User: The target is a chromo domain-containing protein from Agaricomycetes.

Target sequence: MRPPPDLFNGEEEYKVEVIVGHKTTQGGIRYQIKWKGYSSAENTWEPESALIPNAKEILQQYKKAKKLQ

Starting nanobody, numbered sequentially like the target: QVQLQESGGGSVQAGGSLKLSCAASGRTFSRLTIGWFRQAPGQDREFVATINARGNTNYADSVKGRFTISRDNAKNTGYLQMNSLKPEDTAVYYCAAVKSFFADSEEDFDYWGQGTQVTVSS

Folding the sequences together gives this model.
Amino acid sequence: MRPPPDLFNGEEEYKVEVIVGHKTTQGGIRYQIKWKGYSSAENTWEPESALIPNAKEILQQYKKAKKLQ
Amino acid sequence: QVQLQESGGGSVQAGGSLKLSCAASGRTFSRLTIGWFRQAPGQDREFVATINARGNTNYADSVKGRFTISRDNAKNTGYLQMNSLKPEDTAVYYCAAVKSFFADSEEDFDYWGQGTQVTVSS
Repeated sequence: MRPPPDLFNGEEEYKVEVIVGHKTTQGGIRYQIKWKGYSSAENTWEPESALIPNAKEILQQYKKAKKLQ
Repeated sequence: QVQLQESGGGSVQAGGSLKLSCAASGRTFSRLTIGWFRQAPGQDREFVATINARGNTNYADSVKGRFTISRDNAKNTGYLQMNSLKPEDTAVYYCAAVKSFFADSEEDFDYWGQGTQVTVSS
């Protein structure tokens, strides 16, 4: 079961500052996230679905810049 | 980079309890999401539970209310407390880890243990 987007939505500690990279995995593309208010040591690799509720514009601009579909 | 070692498996009567442990090597345990998956014979591996680096948990519907995932960052260890066990919980249980807050499927996880057998008899 996938949690609803509200774990990401409205929570200050899960606010995306910038996407710094990506990789392709067996489960799809994963994005390396720099989180607002946290150092780069706290960066994580997140699935696309985690970004759509509250970071969709950042995701779309990153995908456009990297020519991803 | 990260090695995971499960322990605590075994045989138990229906209605009983077991606590699984997942010992991790490495200094970055506190930044990992820990997950438990299980695989019964002839079935696909299925999600059981996760706990991310900030303490948020998720559970498969089939185990909610019976299983509790936890972690002790000082000991680099994750745990799965399994109560009210049923024969359908019989499976090999795998610990998994990844540097992600929102991982919830087996393909999201980078590091895997070798598994521990849990057998629940009626």

Model: All structures and outcomes here are computed predictions, untested by experiment.

User: Rate the binder substitutions K to R at position 99 and S to N at position 100: helpful, harmful, or neutral?

Model: Very harmful to predicted binding. In CDR3, K99 hydrogen-bonds to the target backbone at A41 and W45, and S100 to the target's W45 backbone and E46. The mutant has no reliable placement, and neither substitution can be blamed alone. The starting design remains the running best.

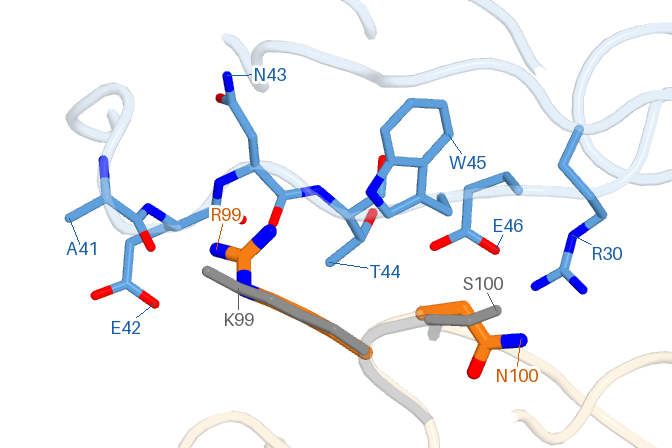
K to R at position 99 and S to N at position 100, overlaid on the earlier pose, with old side chains gray, new ones orange, and target residues including A41, W45 and E46 blue. In every panel, a dashed line is a polar contact in that particular model; only those that persist from model to model count as bonds in the text.

User: Would R to P at position 54 with E to S at position 107 be a step backward?

Model: Yes, predicted binding worsens sharply. R54 in CDR2 forms a salt bridge with target E13, bonds to its backbone and lies against Y14 and Y38. E107 in CDR3 touches target G27. Proline cannot supply that salt bridge, which may contribute, but the mutant's contacts are uncertain.

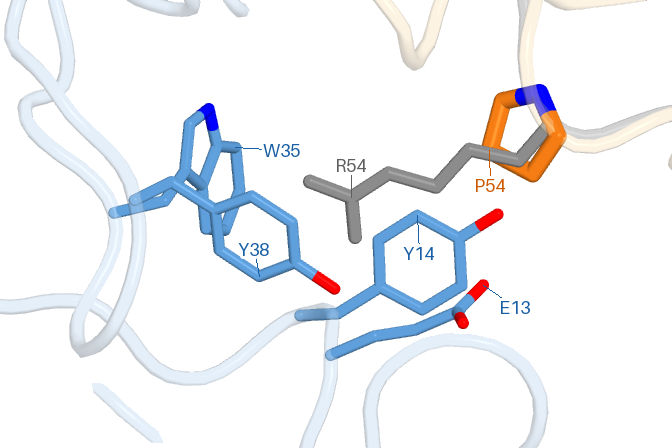
R to P at position 54, overlaid on the earlier pose beside target E13, Y14 and Y38.

User: Would R to N at position 54 with F to L at position 101 mature affinity?

Model: No, predicted affinity erodes badly. F101 in CDR3 nestles against target Y14, W35 and T44. The mutant gives up both that ring and the charge of binder R54, and either loss could explain its failure to dock convincingly.

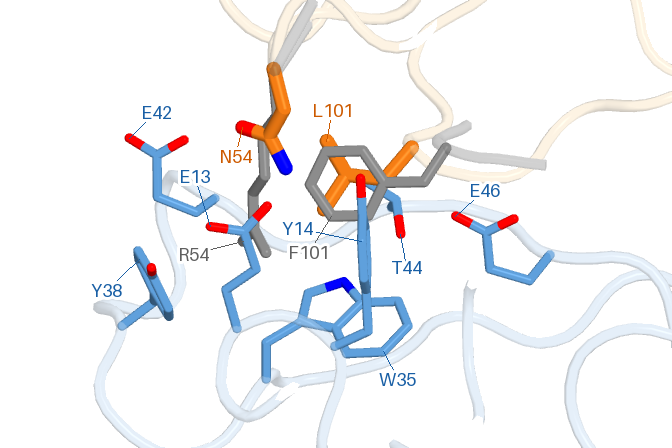
R to N at position 54 and F to L at position 101, overlaid on the earlier pose near target E13, Y14 and W35.

User: How does F to L at position 102 rate?

Model: It hurts predicted binding greatly. F102 in CDR3 rests against target F8, Y14, E46 and A50. Leucine is also hydrophobic but yields no dependable pose, suggesting that this surface needs the ring's size or flat shape.

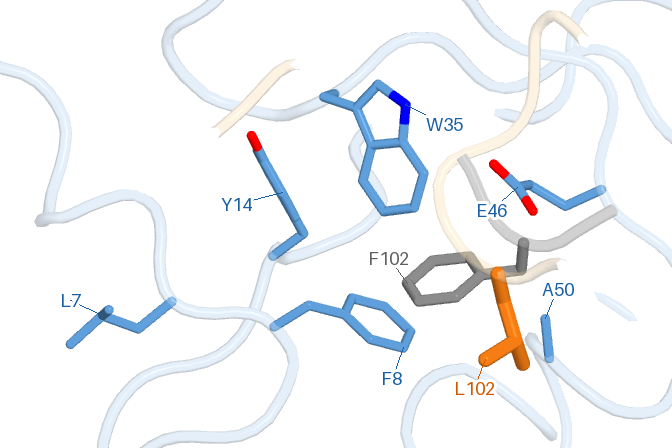
F to L at position 102, near target F8, Y14, E46 and A50.

User: Is N to S at position 56 a step backward?

Model: Yes, modelled binding worsens. N56 in CDR2 hydrogen-bonds to target Y14. Serine may be too short to keep that bond, though the mutant's placement is too uncertain to tell.

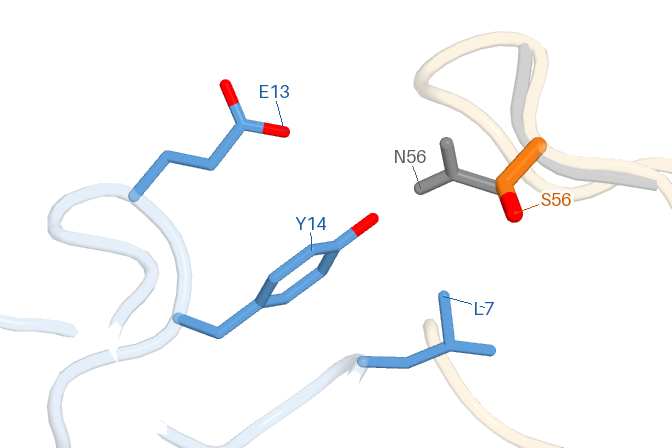
N to S at position 56, overlaid on the earlier pose beside target Y14.

User: Would F to T at position 102 with D to E at position 108 count as affinity-maturing?

Model: No, computed affinity falls steeply. D108 in CDR3 holds target R30 through a salt bridge and a backbone hydrogen bond. Glutamate extends that charge outward, while threonine removes the ring at 102. No clear pose emerges, and the effects cannot be separated.

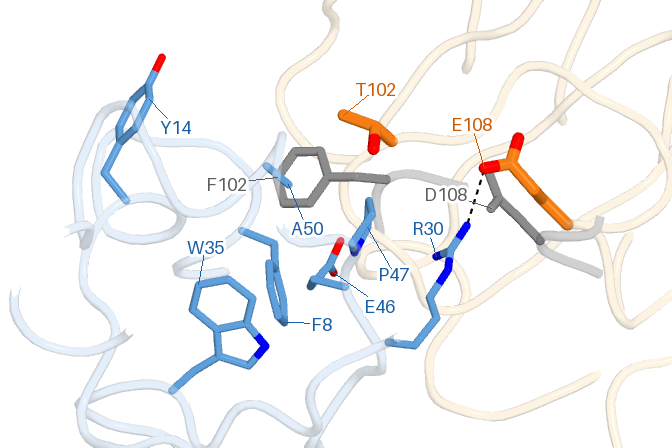
F to T at position 102 and D to E at position 108, with target Y14, R30 and E46.

User: Rate F to Y at position 101 with D to L at position 110.

Model: The pair hurts predicted binding. Tyrosine adds a hydroxyl to the ring facing target Y14 and W35, and leucine removes the CDR3 charge that pairs with target K23. With no trustworthy pose, this mutant alone cannot show which matters.

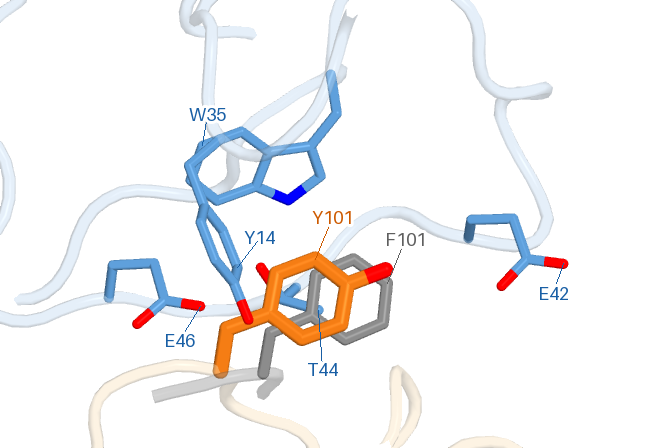
F to Y at position 101, near target Y14, W35 and T44.

User: Would R to G at position 54 with E to L at position 107 set the binder back?

Model: Yes, binding is expected to weaken. Glycine removes the side chain that reaches target E13, Y14 and Y38, and leucine puts a hydrophobic group where glutamate meets target G27. The new contacts are unresolved, as is each substitution's share.

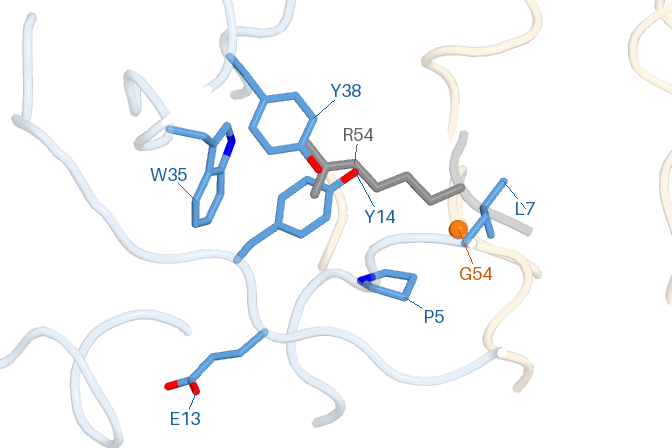
R to G at position 54, near target E13, Y14 and Y38.

User: Does F to M at position 101 mature affinity?

Model: No, it erodes predicted affinity. The mutant cannot be placed with confidence, but flexible methionine plausibly fits target Y14 and W35 less well than a rigid aromatic ring does.

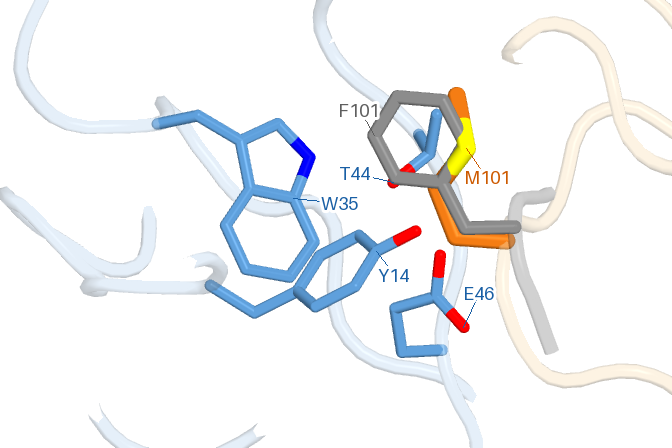
F to M at position 101, beside target Y14, W35 and T44.

User: Does F to Y at position 101 alone help, hurt, or do neither?

Model: It helps predicted binding, and this mutant becomes the running best. Y101 keeps the packing against target Y14, W35 and T44 and the backbone bond to E46. Binder F102 gains contact with target W35, while binder K99 loses contact with target T44. The hydroxyl shows no bond of its own, so the gain may reflect subtle repacking. This also implicates D to L at position 110 in the earlier pair's decline.

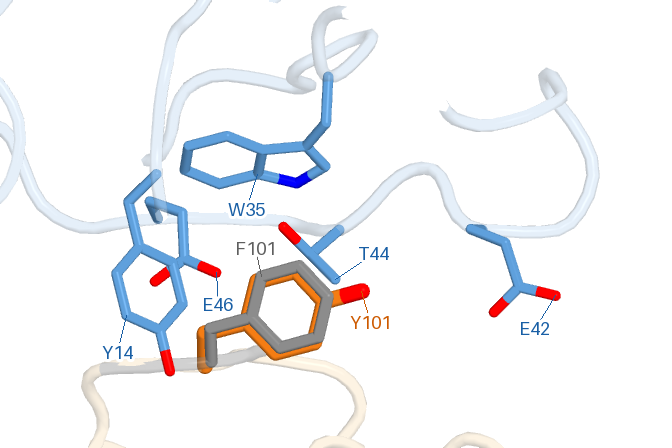
F to Y at position 101, among target Y14, W35, T44 and E46.

User: Would N to W at position 56 with Y to V at position 101 be a step backward?

Model: Yes, a long one in the predictions. W56 loses the hydrogen bond to target Y14 and only grazes F8. V101 still meets target Y14 and W35, but the binder shifts. Its N52 and F102 let go of target Y14, and its R54 loses the bond to the target's E13 backbone. Either substitution could drive that movement.

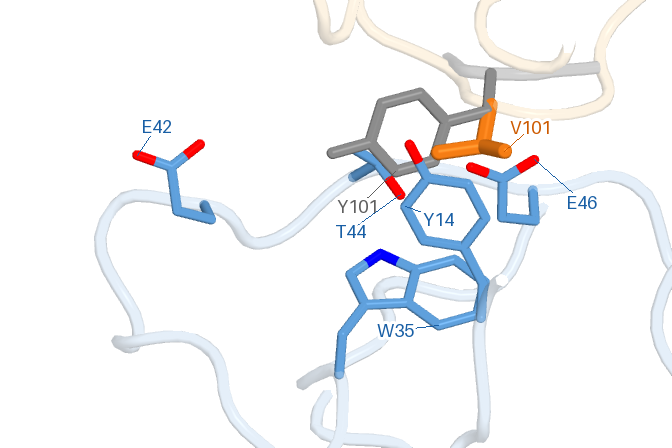
Y to V at position 101, near target Y14, W35 and E46.

User: Is Y to F at position 101 with F to I at position 102 affinity-maturing?

Model: No, modelled affinity drops heavily. Binder F102 lies against target Y14, W35, E46 and A50 in the running best, whereas the mutant finds no convincing placement. Restoring F101 undoes a gain, but the starting design docks with it, so losing the ring at 102 probably adds damage.

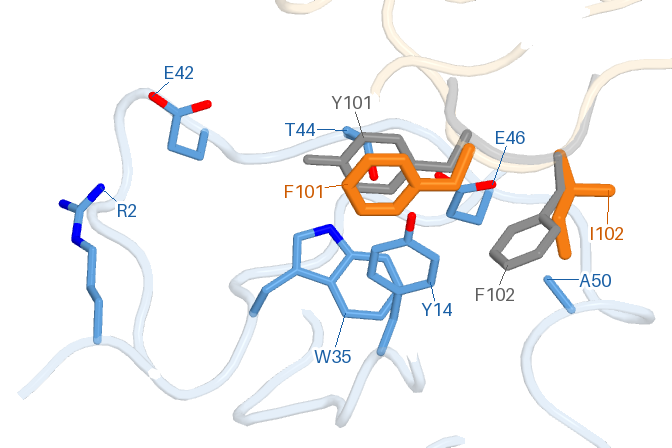
Y to F at position 101 and F to I at position 102, with target Y14, W35 and A50.

User: Rate N to D at position 52 with Y to F at position 101.

Model: Together they hurt predicted binding severely. N52 in CDR2 hydrogen-bonds to target Y14. Aspartate loses the amide donor and brings negative charge toward an acidic surface, which may compound the reversal at 101. There is no reliable pose to confirm this.

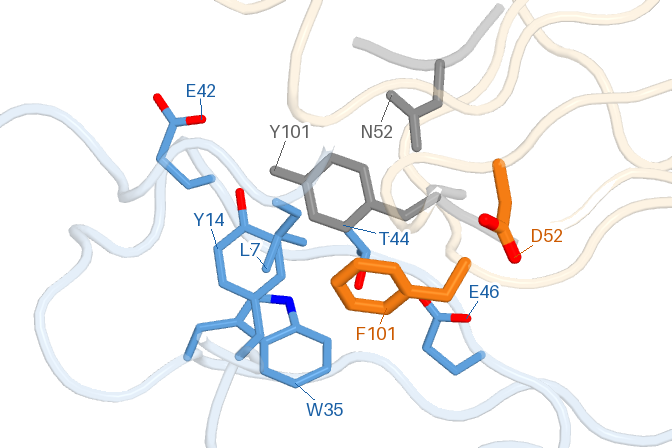
N to D at position 52 and Y to F at position 101, near target Y14, W35 and E42.

User: Does S to L at position 100 set the binder back?

Model: Yes, computed binding is far worse. Serine's small polar side chain suits its hydrogen bonding with target E46 and the W45 backbone. Leucine lacks the hydroxyl and may crowd that strand, although its placement is uncertain.

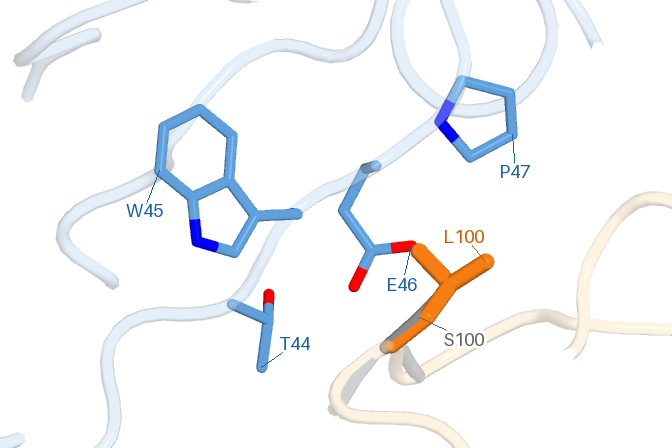
S to L at position 100, overlaid on the earlier pose beside target W45 and E46.

User: Would R to Y at position 31 with E to K at position 107 mature affinity?

Model: Yes, predicted affinity rises greatly, and both join Y101 in the running best. In CDR1, R31 has a salt bridge to target E42 and a bond to the A41 backbone, whereas Y31 simply lies against both residues. K107 touches target G27 just as glutamate does. Ring packing might help, as might removing a negative charge near an acidic target, but neither substitution is isolated.

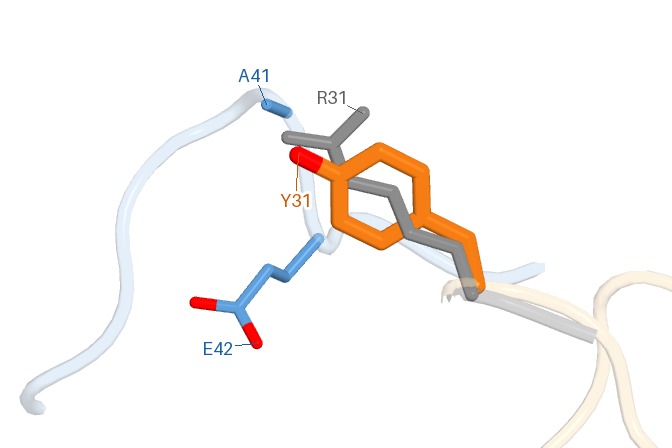
R to Y at position 31, beside target A41 and E42.

User: How do R to D at position 54 and D to S at position 108 rate together?

Model: They hurt modelled binding badly. Binder R54 bonds to the target's E13 backbone and leans on Y14 and Y38, while the backbone of binder D108 bonds to target R30. Aspartate at 54 could lose that packing and repel E13, but with paired substitutions and no clear pose, the cause stays open.

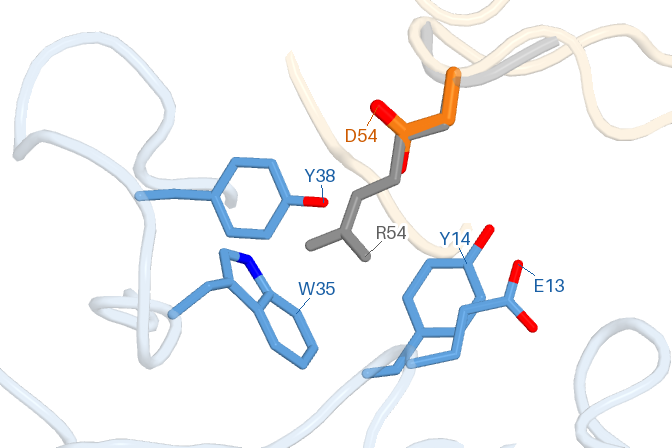
R to D at position 54, overlaid on the earlier pose near target E13, Y14 and Y38.

User: Would Y to W at position 101 be a step backward?

Model: Yes, predicted binding worsens. W101 keeps tyrosine's partners and also reaches target Y38, but the binder moves. Its R54 trades a hydrogen bond with the target's E13 backbone for one with Y38, and its N52 loses the bond to target Y14. The larger ring seems to fit at the expense of CDR2.

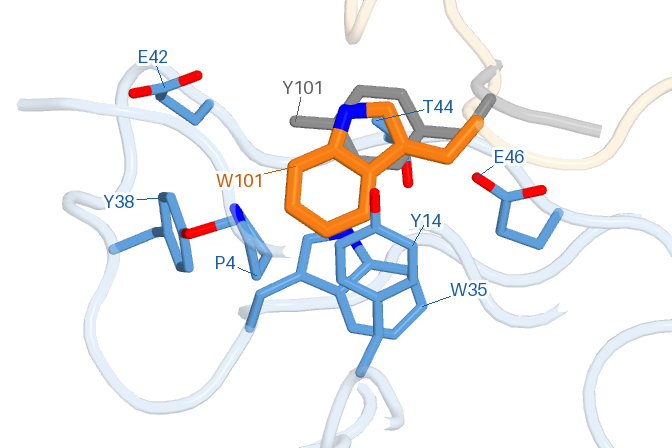
Y to W at position 101, among target Y14, W35, Y38 and T44.

User: Would R to I at position 54 be considered affinity-maturing?

Model: No, expected affinity erodes sharply. Isoleucine gives no credible pose in place of arginine's contacts with target E13, Y14 and Y38. As a lone substitution, it suggests that hydrophobic bulk cannot replace arginine's reach and charged, hydrogen-bonding tip.

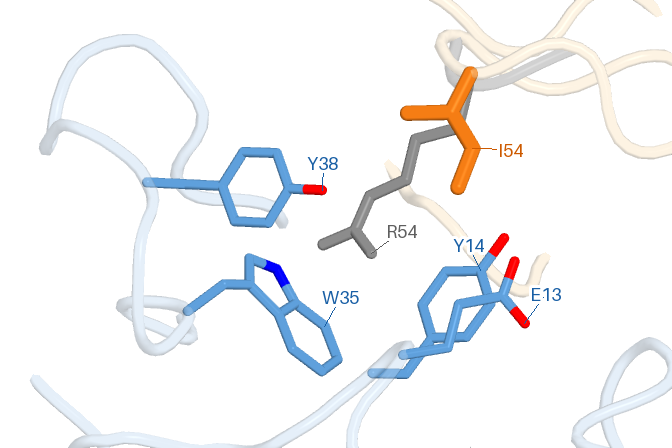
R to I at position 54, overlaid on the earlier pose beside target E13, Y14 and Y38.

User: Rate K to F at position 99: helps, hurts, or neutral?

Model: It hurts predicted binding greatly. F99 keeps the backbone pairing with target W45 but loses lysine's hydrogen bonds to the target backbone at A41 and N43. Binder K107 also leaves target G27. Lysine's amino group probably anchors the loop to backbone carbonyls, which a phenyl ring cannot do.

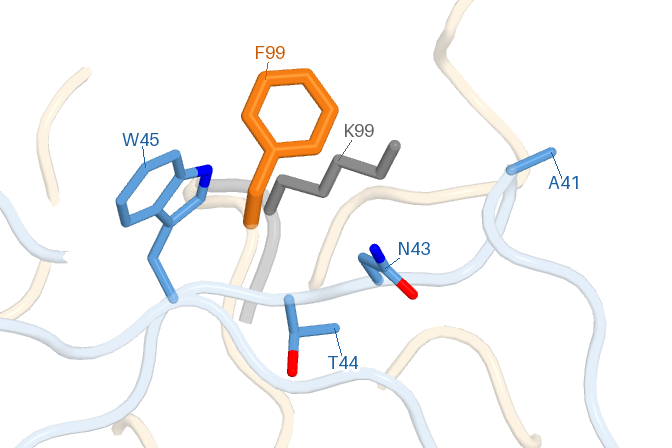
K to F at position 99, near target A41, N43 and W45.

User: Which design is best overall?

Model: The best in these predictions is: QVQLQESGGGSVQAGGSLKLSCAASGRTFSYLTIGWFRQAPGQDREFVATINARGNTNYADSVKGRFTISRDNAKNTGYLQMNSLKPEDTAVYYCAAVKSYFADSEKDFDYWGQGTQVTVSS

It carries R to Y at position 31, F to Y at position 101 and E to K at position 107. It is predicted to bind far better than the start, with moderate confidence in the modelled interface.

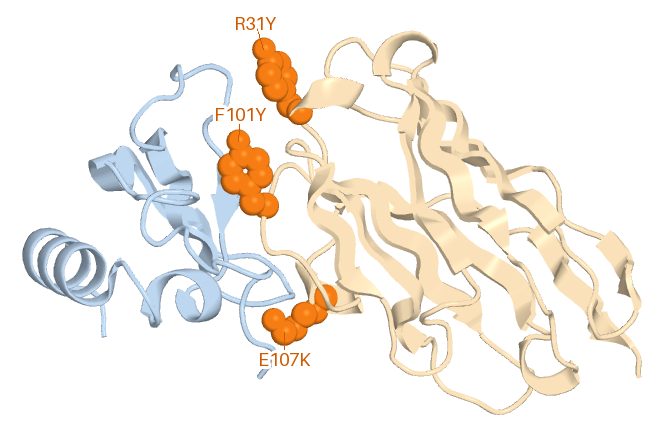
The whole final complex, with the target pale blue, the binder pale orange and the side chains that differ from the start as orange spheres.

User: What does this target want from a binder?

Model: The predictions favor aromatic rings at binder positions 101 and 102, set against target Y14 and W35. Tyrosine does best among the residues tried at 101, and phenylalanine at 102. Beside them, they favor lysine at 99 to bond with the target backbone, and small, polar serine at 100 against the target's W45 and E46.

In CDR2, they favor arginine at 54, spanning target E13, Y14 and Y38, and asparagines at 52 and 56 bonding to target Y14, though 52 is never changed alone. Binder Y31 and K107 are favored as a pair. Binder D108 and D110, which both meet target R30 in the final model, seem worth keeping, on evidence from paired substitutions only.

The predictions argue against non-aromatic residues at 101 or 102, oversized tryptophan at 101, hydrophobic replacements at 54, 99 or 100, and shortening 56 to serine.